# A minibinder against a Bacillales thiol-disulfide oxidoreductase

The binder covers a surface of the target, a thiol-disulfide oxidoreductase from Bacillales, made of several loops, a neighbouring strand and parts of the surrounding helices. All structures here are computed, and each outcome is an assessment of the modelled interface rather than a measurement.

Target sequence: MKIRNPMPPLEGEEVILNEHKFERQIEGRLVLIYFWSISCKQCEGSLVKLNELKQIFRSKLNILTVHMPRAEKDKAMDPIKDKIENLAIPFPVFVDSELKISDAFQNQIVPAFYLFDQEGLLRFYKVGLMSTKQLEQKISRII

Starting binder, 64 residues: QPPPPIQVEVANRAEAERIRERFKAFLREKGLDDSKLEMTQDPDDPYTYYYSMPNNAFRGMELQ

Folding the sequences together gives this model.
């Protein structure tokens, strides 16, 4: 992905967990895409903390998450569902077991963050951990 | 086509070098040739470094 690229389609035959948490209106809102994996222990801290970010920006920010497997064992659905339940994850989870979303974003590493502006254009991305304060600062400069 | 470089923000070059070693360690664990790893600094931002390989060699890496 390059800055100002349009957001790749998230549509496909991918399974979406927590689909009822999916906010239908994406247009005209900032979109944060968070890549994580069940086998990535450090991803869990950020996944829980993204709710703080959502509370700050509310309707101005849409948060979507993508589960990217790091190994074949990560594709098992029950552990993913259990993690979502145990952490009370309040976001949609696109289960990218065939790496279609990951390949469209050209994402290889977890955790990873992609921030799209109101026109659906990429304004920022980072691979590796990122604090909610750092994310808040990046979002505030775009709104 | 080669994958895009992995962009990482760092405080200084010493941190960029430590991250380079993390990429090398991951490649060695996968049995890949780490001598092809390239690290470049963003020409306009001294706090941004790029890490690249000719292929998707970093698939499944976890970065702190």
């Amino acid at each position: 992905m390059k800055i100002r690229n349009p957001m790749p389609p998230l549509e496909g035959e991918e399974v979406i967990l927590n689909e009822h948490k999916f906010e239908r209106q994406i247009e005209g809102r900032l979109v944060l895409i968070y890549f994580w994996s069940i086998s990535c222990k450090q991803c869990e801290g950020s996944l829980v903390k993204l709710n703080e970010l959502k509370q700050i920006f509310r309707s101005k920010l849409n948060i979507l998450t993508v589960h990217m497997p790091r190994a074949e064992k990560d594709k098992a659905m029950d552990p993913i569902k259990d993690k979502i339940e145990n952490l009370a994850i309040p976001f949609p989870v696109f289960v990218d077991s065939e790496l279609k979303i990951s390949d469209a974003f050209q994402n290889q590493i977890v955790p990873a963050f992609y921030l799209f502006d109101q026109e659906g254009l990429l304004r920022f991305y980072k691979v590796g951990l990122m604090s909610t304060k750092q994310l808040e600062q990046k979002i505030s400069r775009i709104i | 086509q080669p994958p895009p470089p992995i962009q990482v923000e760092v405080a200084n070059r010493a941190e960029a070098e430590r991250i380079r070693e993390r990429f090398k360690a991951f490649l060695r664990e996968k049995g890949l040739d780490d001598s092809k790893l390239e690290m470049t600094q963003d020409p306009d931002d001294p706090y941004t470094y790029y890490y690249s390989m000719p292929n998707n060699a970093f698939r499944g890496m976890e970065l702190q």

At the start, the binder's C-terminal tail runs along the target loop containing Gln108, Ile109 and Val110, while its first strand lies by target Tyr125 and Val127. Each step makes replacements in the binder, starting from the best design so far, and is compared with that design.

## Step 1: N55G

N55G removes the side chain of binder Asn55, a loop residue that only grazes target Gln108. The result is a predicted gain, and the replacement is kept. Gly55 is just as peripheral, while binder Arg59 trades contact with target Leu99 for Met68. Glycine's backbone freedom may help the tail settle.

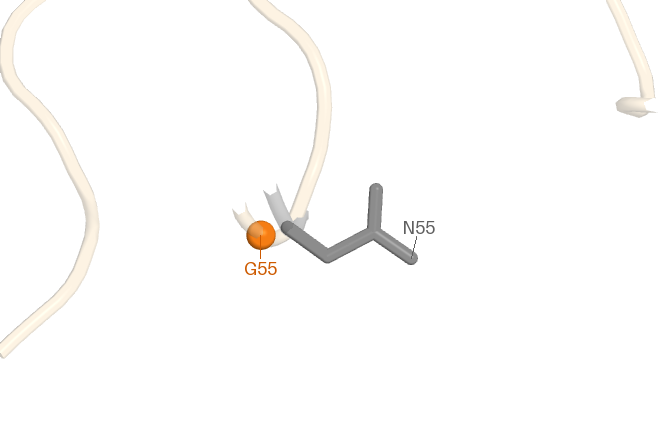
N55G, with the old side chain in gray and the new residue in orange; target residues, blue in close-ups, are too distant to be drawn here. Each close-up shows one of several predicted models, with close polar atoms joined by dashes; some don't hold up in repeat predictions, and the text doesn't count them.

## Step 2: Q7L and Y47N

Binder Gln7, in the first strand, rests against target Tyr125, whereas binder Tyr47 sits in a loop without lasting target contact. Together, Q7L and Y47N give a predicted loss and are dropped. Leu7 still meets target Tyr125 and Asn47 stays unengaged, but binder Arg59 loses its packing against target Met68 and Gln108. Neither replacement can be singled out.

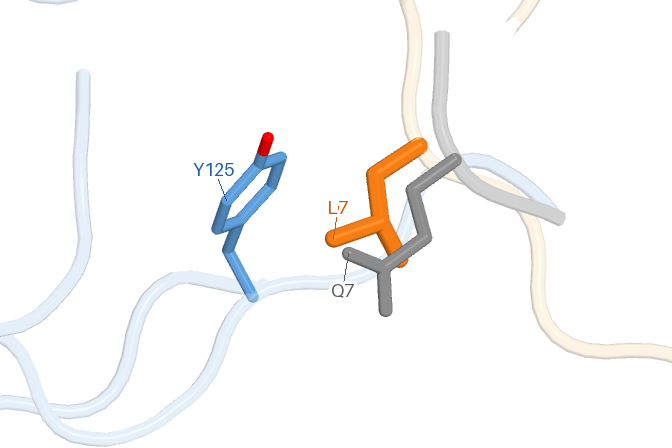
Q7L beside target Tyr125.

## Step 3: I6V and Q64H

I6V shortens a first-strand side chain lying against target Ile109 and Val127, and Q64H alters the binder's last residue, which touches target Gln42. The prediction is essentially unchanged, so neither is kept. Val6 retains its partners, and His64 adds target Leu129. Both replacements may be tolerated, or their effects may cancel.

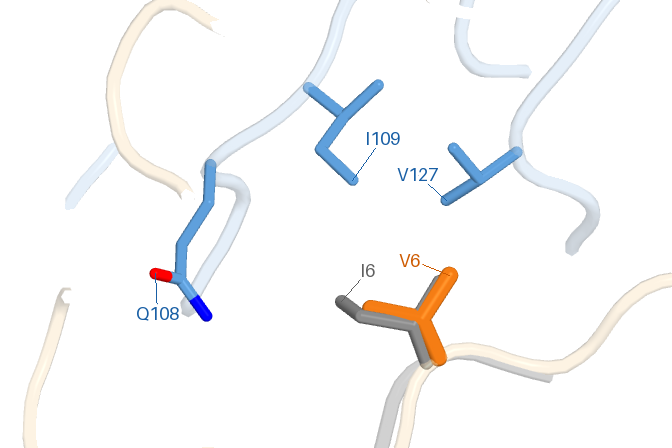
I6V with target Gln108, Ile109 and Val127.

## Step 4: Q7L, A11E, S52L and R59M

Binder Gln7 touches target Tyr125, while Ala11 in a loop and Ser52 in the third strand have no regular partner. Binder Arg59 forms a salt bridge with target Asp103 and also contacts Met68, Asn107 and Gln108. The four replacements bring a predicted gain and are carried forward.

Leu7 now lies against target Tyr125 and Lys126 and pairs its backbone with Val127. Nearby, the backbone of binder Pro5 hydrogen-bonds to target Tyr125, and binder Glu9 gains a salt bridge to target Lys126. Glu11 brushes target Gln134, Leu52 stays unengaged, and Met59 keeps only target Gln108. Closer strand pairing plausibly explains the gain, though no single replacement can take the credit.

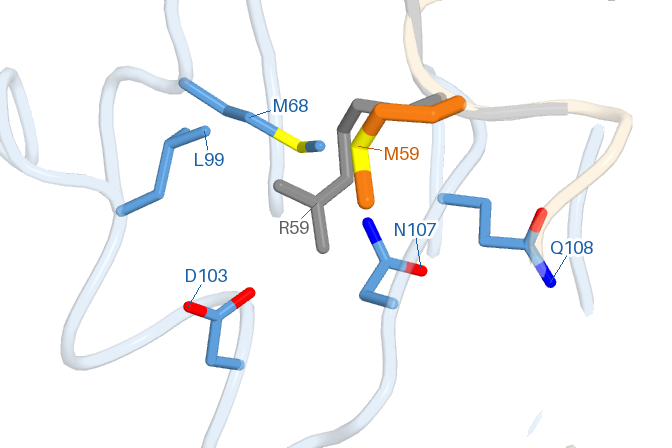
R59M with target Met68, Leu99, Asp103, Asn107 and Gln108.

## Step 5: P2N, T40V and Y47N

Binder Pro2, near the N-terminus, skims target Gln106; binder Thr40 in the second strand and Tyr47 make no persistent contact. Replacing all three yields neither a predicted gain nor a loss, and the best design so far stands. None of the new residues engages the target, which fits the flat result.

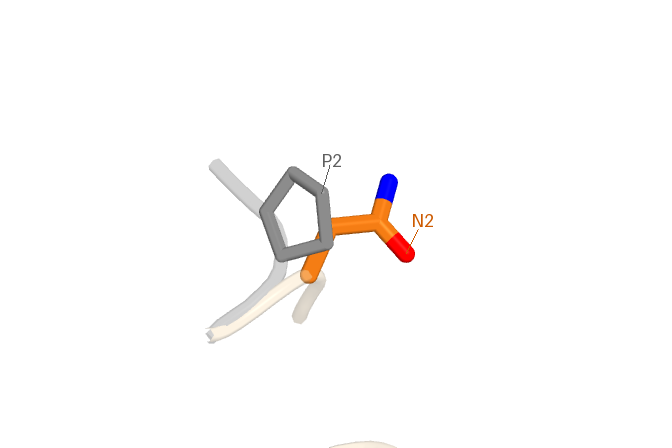
P2N, with no target residue near enough to draw.

## Step 6: F23M and E62D

Binder Phe23 reaches from the helix to target Ile109. In the tail, Glu62 lies against target Cys40, hydrogen-bonds to the Lys41 backbone and forms a salt bridge with Arg70. F23M with E62D causes a large predicted loss and is discarded.

Met23 hardly reaches target Ile109. Asp62 keeps target Cys40 and Arg70 and adds Val110, but gives up the Lys41 bond, and binder Asp45 loses its salt bridge to target Lys138. The missing aromatic ring, the shorter acid or both could be responsible.

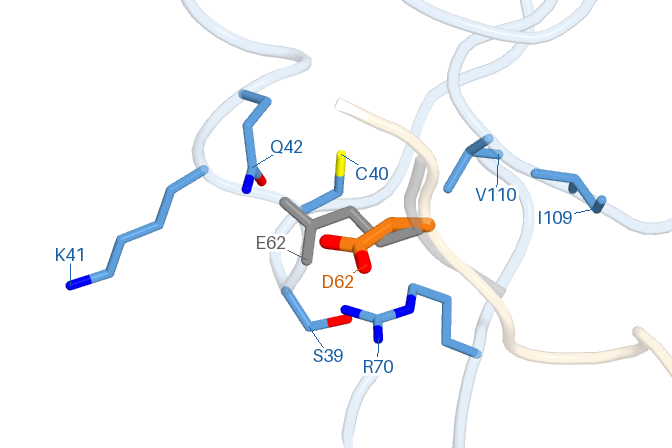
E62D among target residues including Cys40, Lys41, Arg70 and Val110.

## Step 7: P2N and Y47N

P2N and Y47N again replace the proline that skims target Gln106 and the unengaged tyrosine, this time leaving binder Thr40 alone. A predicted gain follows, and both are adopted. Neither asparagine holds on to the target, and binder Glu62 loses its bond to target Lys41, so the contacts do not explain the result. Comparison with step 5 suggests that T40V offsets the pair's benefit.

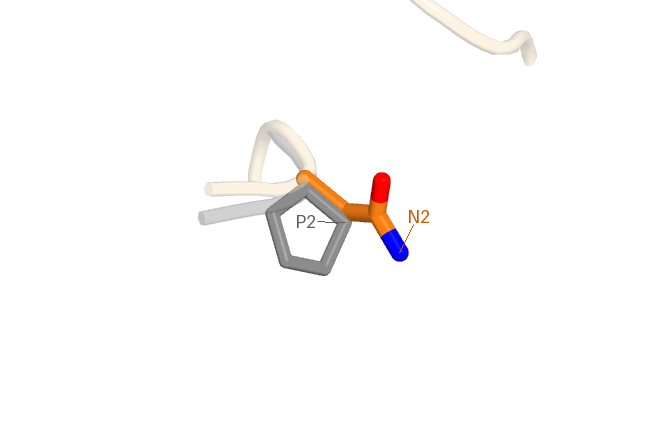
P2N, with no target residue within drawing distance.

## Step 8: P54E

Binder Pro54 sits in the loop leading into the tail and has no consistent target partner. P54E registers as a predicted loss, so proline stays. Glu54 finds no partner either. The contacts offer no explanation, although proline's restricted backbone may help orient the tail.

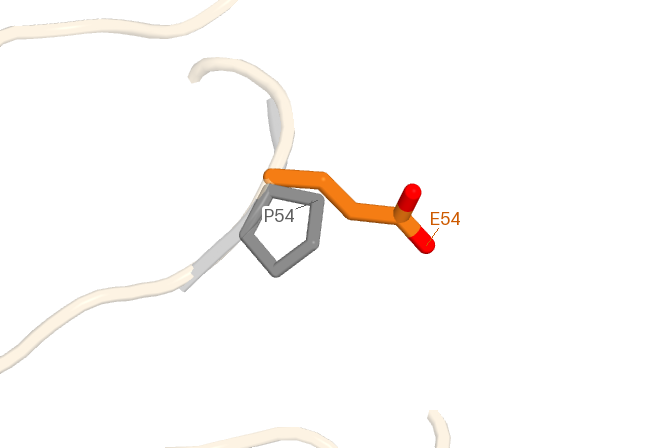
P54E, with no target residue close enough to show.

## Step 9: I6M

I6M puts a longer, unbranched side chain where binder Ile6 meets target Ile109 and Val127. The outcome is a predicted loss, and isoleucine is retained. Met6 touches the same residues, so the difference may lie in shape: β-branched residues such as isoleucine and valine favor a strand and are less flexible than methionine.

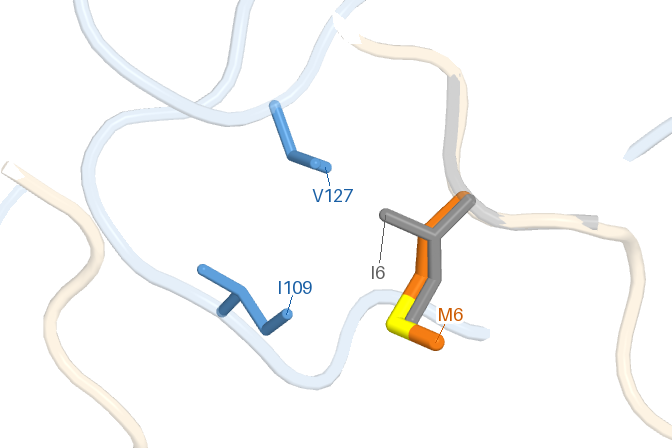
I6M against target Ile109 and Val127.

## Step 10: L7Y, E9K, F23D and N56K

Binder Leu7 contacts target Tyr125 and Val127, and binder Glu9 touches target Met130 while forming salt bridges with Lys126 and Lys138. Binder Phe23 and Asn56 rest on target Ile109 and Gln108, respectively. The predicted loss is large, and the set is rejected.

The variant cannot be placed reliably on the target, so its contacts are unknown. A positive charge facing lysines and an acid facing isoleucine are both plausible causes, but neither is tested alone.

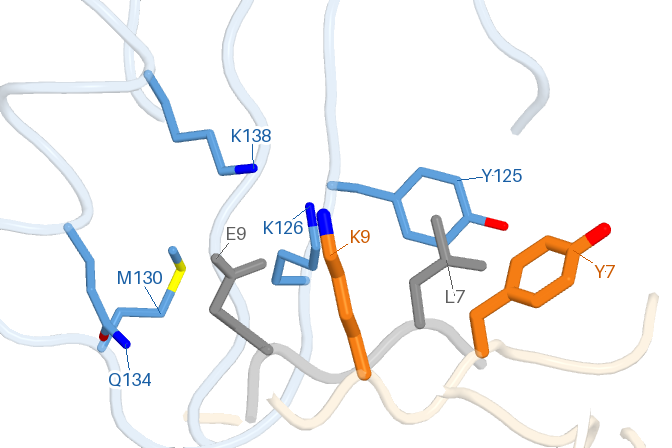
L7Y and E9K laid onto the earlier design's pose, with target Tyr125, Lys126, Met130, Gln134 and Lys138.

## Step 11: L7A, M59R and Q64S

Binder Leu7 lies on target Tyr125 and pairs with Val127, and binder Met59 contacts target Gln108. Binder Gln64 hydrogen-bonds to target Gln42 and touches Leu129. This combination delivers a predicted gain and becomes the best design so far.

Ala7 preserves the leucine's contacts, suggesting that bulk is unnecessary there. Arg59 restores the salt bridge to target Asp103, and Ser64 keeps its neighbours without the hydrogen bond. Binder Thr48 now hydrogen-bonds to target Lys126, while some packing against target Lys126 and Gln108 disappears. The restored charge pair may contribute, but its effect is not isolated.

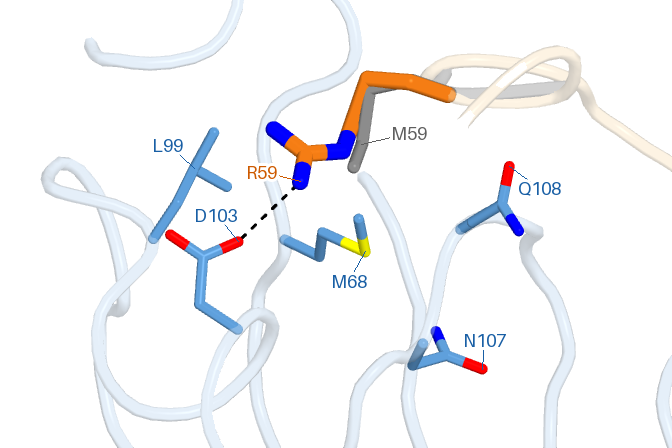
M59R with target Met68, Leu99, Asp103, Asn107 and Gln108.

## Step 12: L63R

In the tail, binder Leu63 pairs its backbone with target Val110 and nestles against Val127 and Gly128. L63R alone produces a large predicted loss and is not kept. Arg63 holds the backbone bond and target Gly128 but loses Val127, and binder Ser64 leaves target Leu129. A charged side chain probably suits this nonpolar patch poorly.

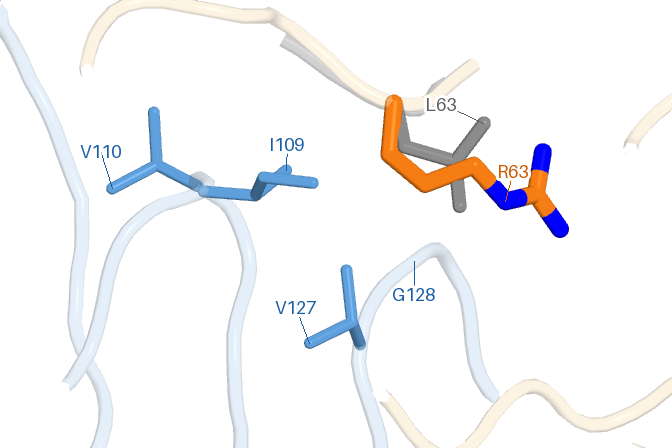
L63R with target Ile109, Val110, Val127 and Gly128.

## Step 13: A57S

A57S adds a hydroxyl to binder Ala57, a tail residue whose backbone hydrogen-bonds to target Gln108. Small as the replacement is, the predicted loss is large, and alanine stays.

Ser57 loses that bond. Contacts near the binder's other end also go: Pro4 with target Gln106, Pro5 with target Tyr125, and Ala7 with the backbone of target Val127. The hydroxyl may disturb local packing that positions both the tail and the first strand.

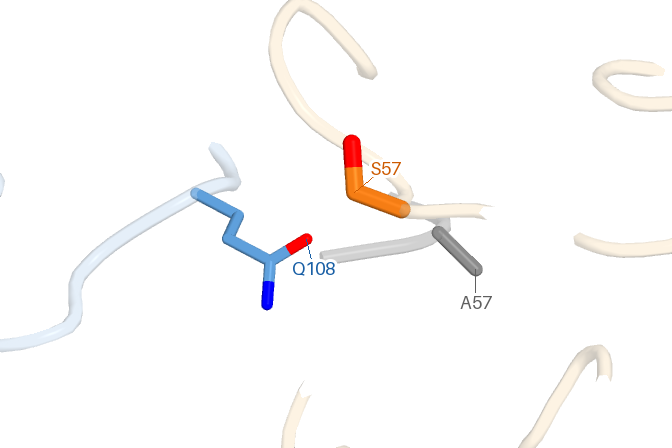
A57S beside target Gln108.

## Step 14: P3T, N47D, M61W and S64E

Binder Pro3 lightly brushes target Gln106 and Gln108, and binder Asn47 is unengaged. In the tail, Met61 covers target Ile109 and pairs with the Val110 backbone, while binder Ser64 touches target Gln42 and Leu129. A large predicted loss rules the combination out. No trustworthy binding arrangement emerges. Tryptophan may be too bulky at position 61, though the other replacements could also matter.

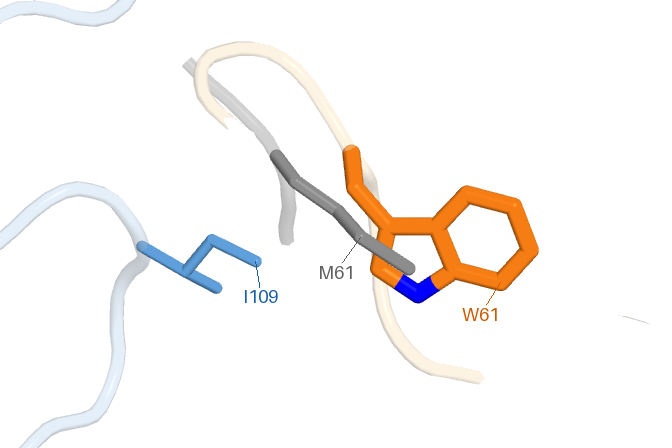
M61W beside target Ile109.

## Step 15: N2Y

N2Y places an aromatic ring at binder Asn2, which has no stable contact with the target. The prediction stays about level, and the replacement is not carried forward. Tyr2 is likewise unengaged, although binder Pro4 picks up target Met1. The ring apparently has nothing on the target to rest against.

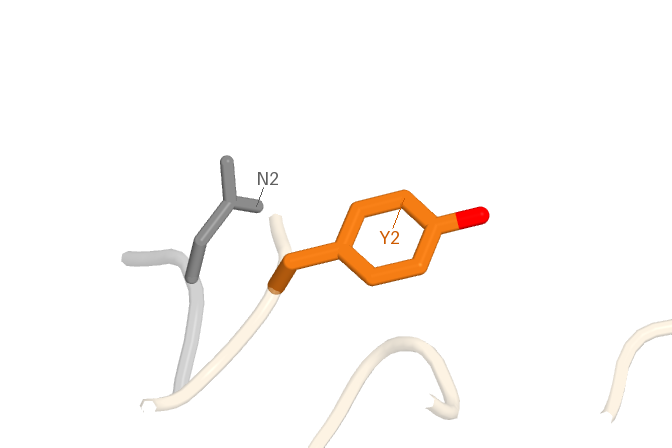
N2Y, with no target residue near enough to appear.

## Step 16: L63D

L63D introduces a short acid where binder Leu63 meets target Val127 and Gly128 and bonds to the Val110 backbone. It leads to a large predicted loss, so leucine remains.

Asp63 abandons those partners for target Gln42 and a salt bridge with Arg70. Binder Arg59 and Gly60 lose their backbone bonds to target Gln108, and Gly60 also releases target Arg70. New contacts from binder Thr48 and Arg59 do not compensate. Together with step 12, this suggests that a hydrophobic residue here anchors the tail.

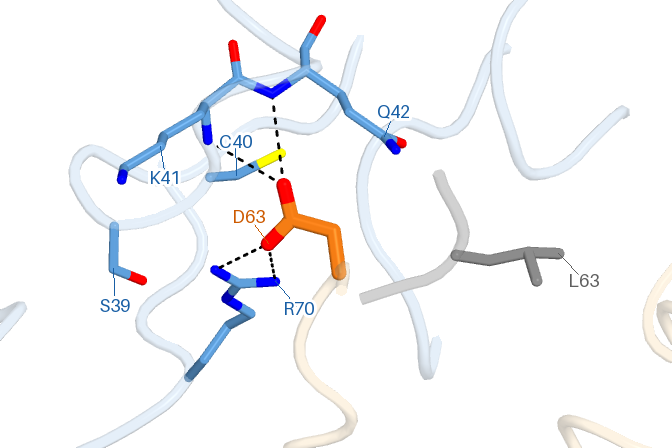
L63D, with the old binder laid onto the new pose, near target Ser39, Cys40, Lys41, Gln42 and Arg70.

## Step 17: N56Q, M61V and L63H

Binder Asn56 now only grazes target Gln108. Binder Met61 and Leu63 both pair with the backbone of target Val110, their side chains meeting target Ile109 and Val127, respectively. The trio is dropped after a large predicted loss. The binder's placement is too uncertain to read contacts from, but altering both hydrophobic residues plausibly unseats the tail.

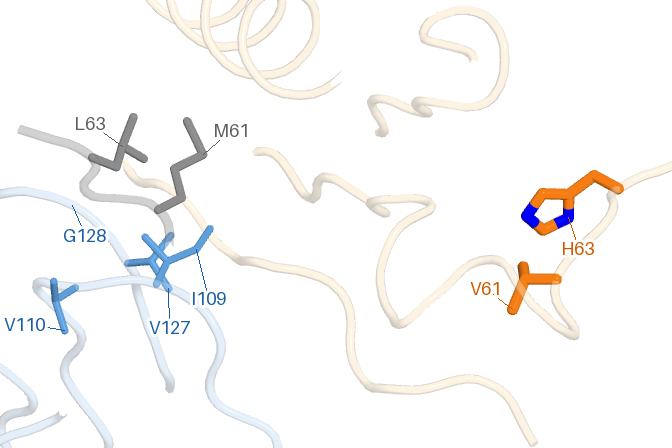
L63H and M61V laid onto the earlier design's pose, with target Ile109, Val110, Val127 and Gly128.

## Step 18: V8I and T48V

Binder Val8, in the first strand, has marginal contact with target Lys126 and Val127. Binder Thr48, in the third strand, hydrogen-bonds to that lysine. The pair incurs a large predicted loss and is set aside.

Val48 lacks the hydroxyl for this bond, and Ile8 only skims target Val127. Binder Glu9 loses target Met130 and its Lys126 salt bridge, while binder Ile6 leaves target Ile109. Either the missing hydroxyl or the added bulk could shift the sheet.

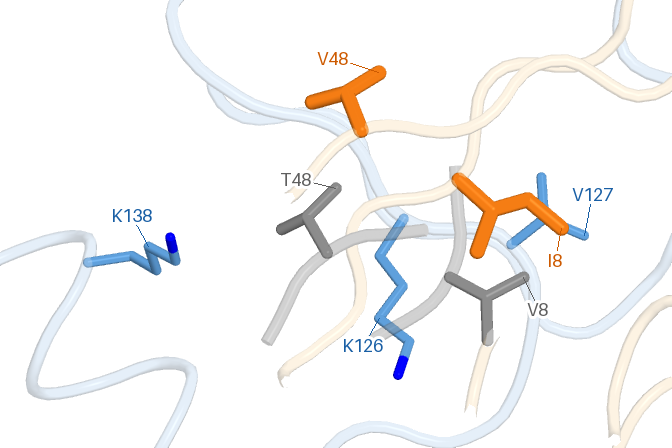
V8I and T48V with target Lys126, Val127 and Lys138.

## The final design

The best design overall comes from step 11. It carries P2N, Q7A, A11E, Y47N, S52L, N55G and Q64S, and shows a large predicted gain over the start, with a confidently modelled interface.

Final sequence: QNPPPIAVEVENRAEAERIRERFKAFLREKGLDDSKLEMTQDPDDPNTYYYLMPGNAFRGMELS

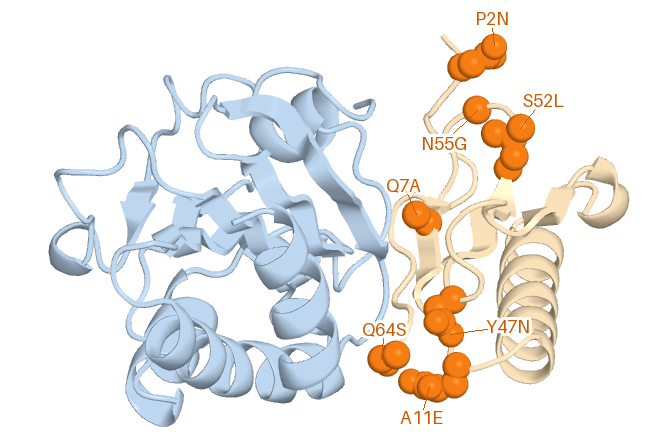
The final complex, with the target in pale blue, the binder in pale orange and side chains that differ from the start as orange spheres.

## What this target wants from a binder

The predictions favor backbone hydrogen bonding in two places: binder residues 57 to 63 along target Gln108 and Val110, and binder position 7, where alanine suffices, against target Val127. Around these, they favor nonpolar side chains over target Ile109 and Val127. The evidence is clearest for binder Leu63 and a β-branched residue at position 6. Binder Phe23 and Met61 are supported only by combined replacements, and Phe58 only by its contacts.

At the rim, the favored design pairs binder Glu9 with target Lys126 and Lys138, binder Glu62 with target Arg70, and the hydroxyl of binder Thr48 with target Lys126. Binder Arg59 complements target Asp103, although a predicted gain is possible without it.

Leading into the tail, the predictions prefer binder Pro54, Gly55 and Ala57. They argue against either charge at position 63, serine at 57, glutamate at 54 and methionine at 6. Less certainly, they disfavor a positive charge at 9, losing the ring at 23 or the hydroxyl at 48, and reshaping the side chain at 61.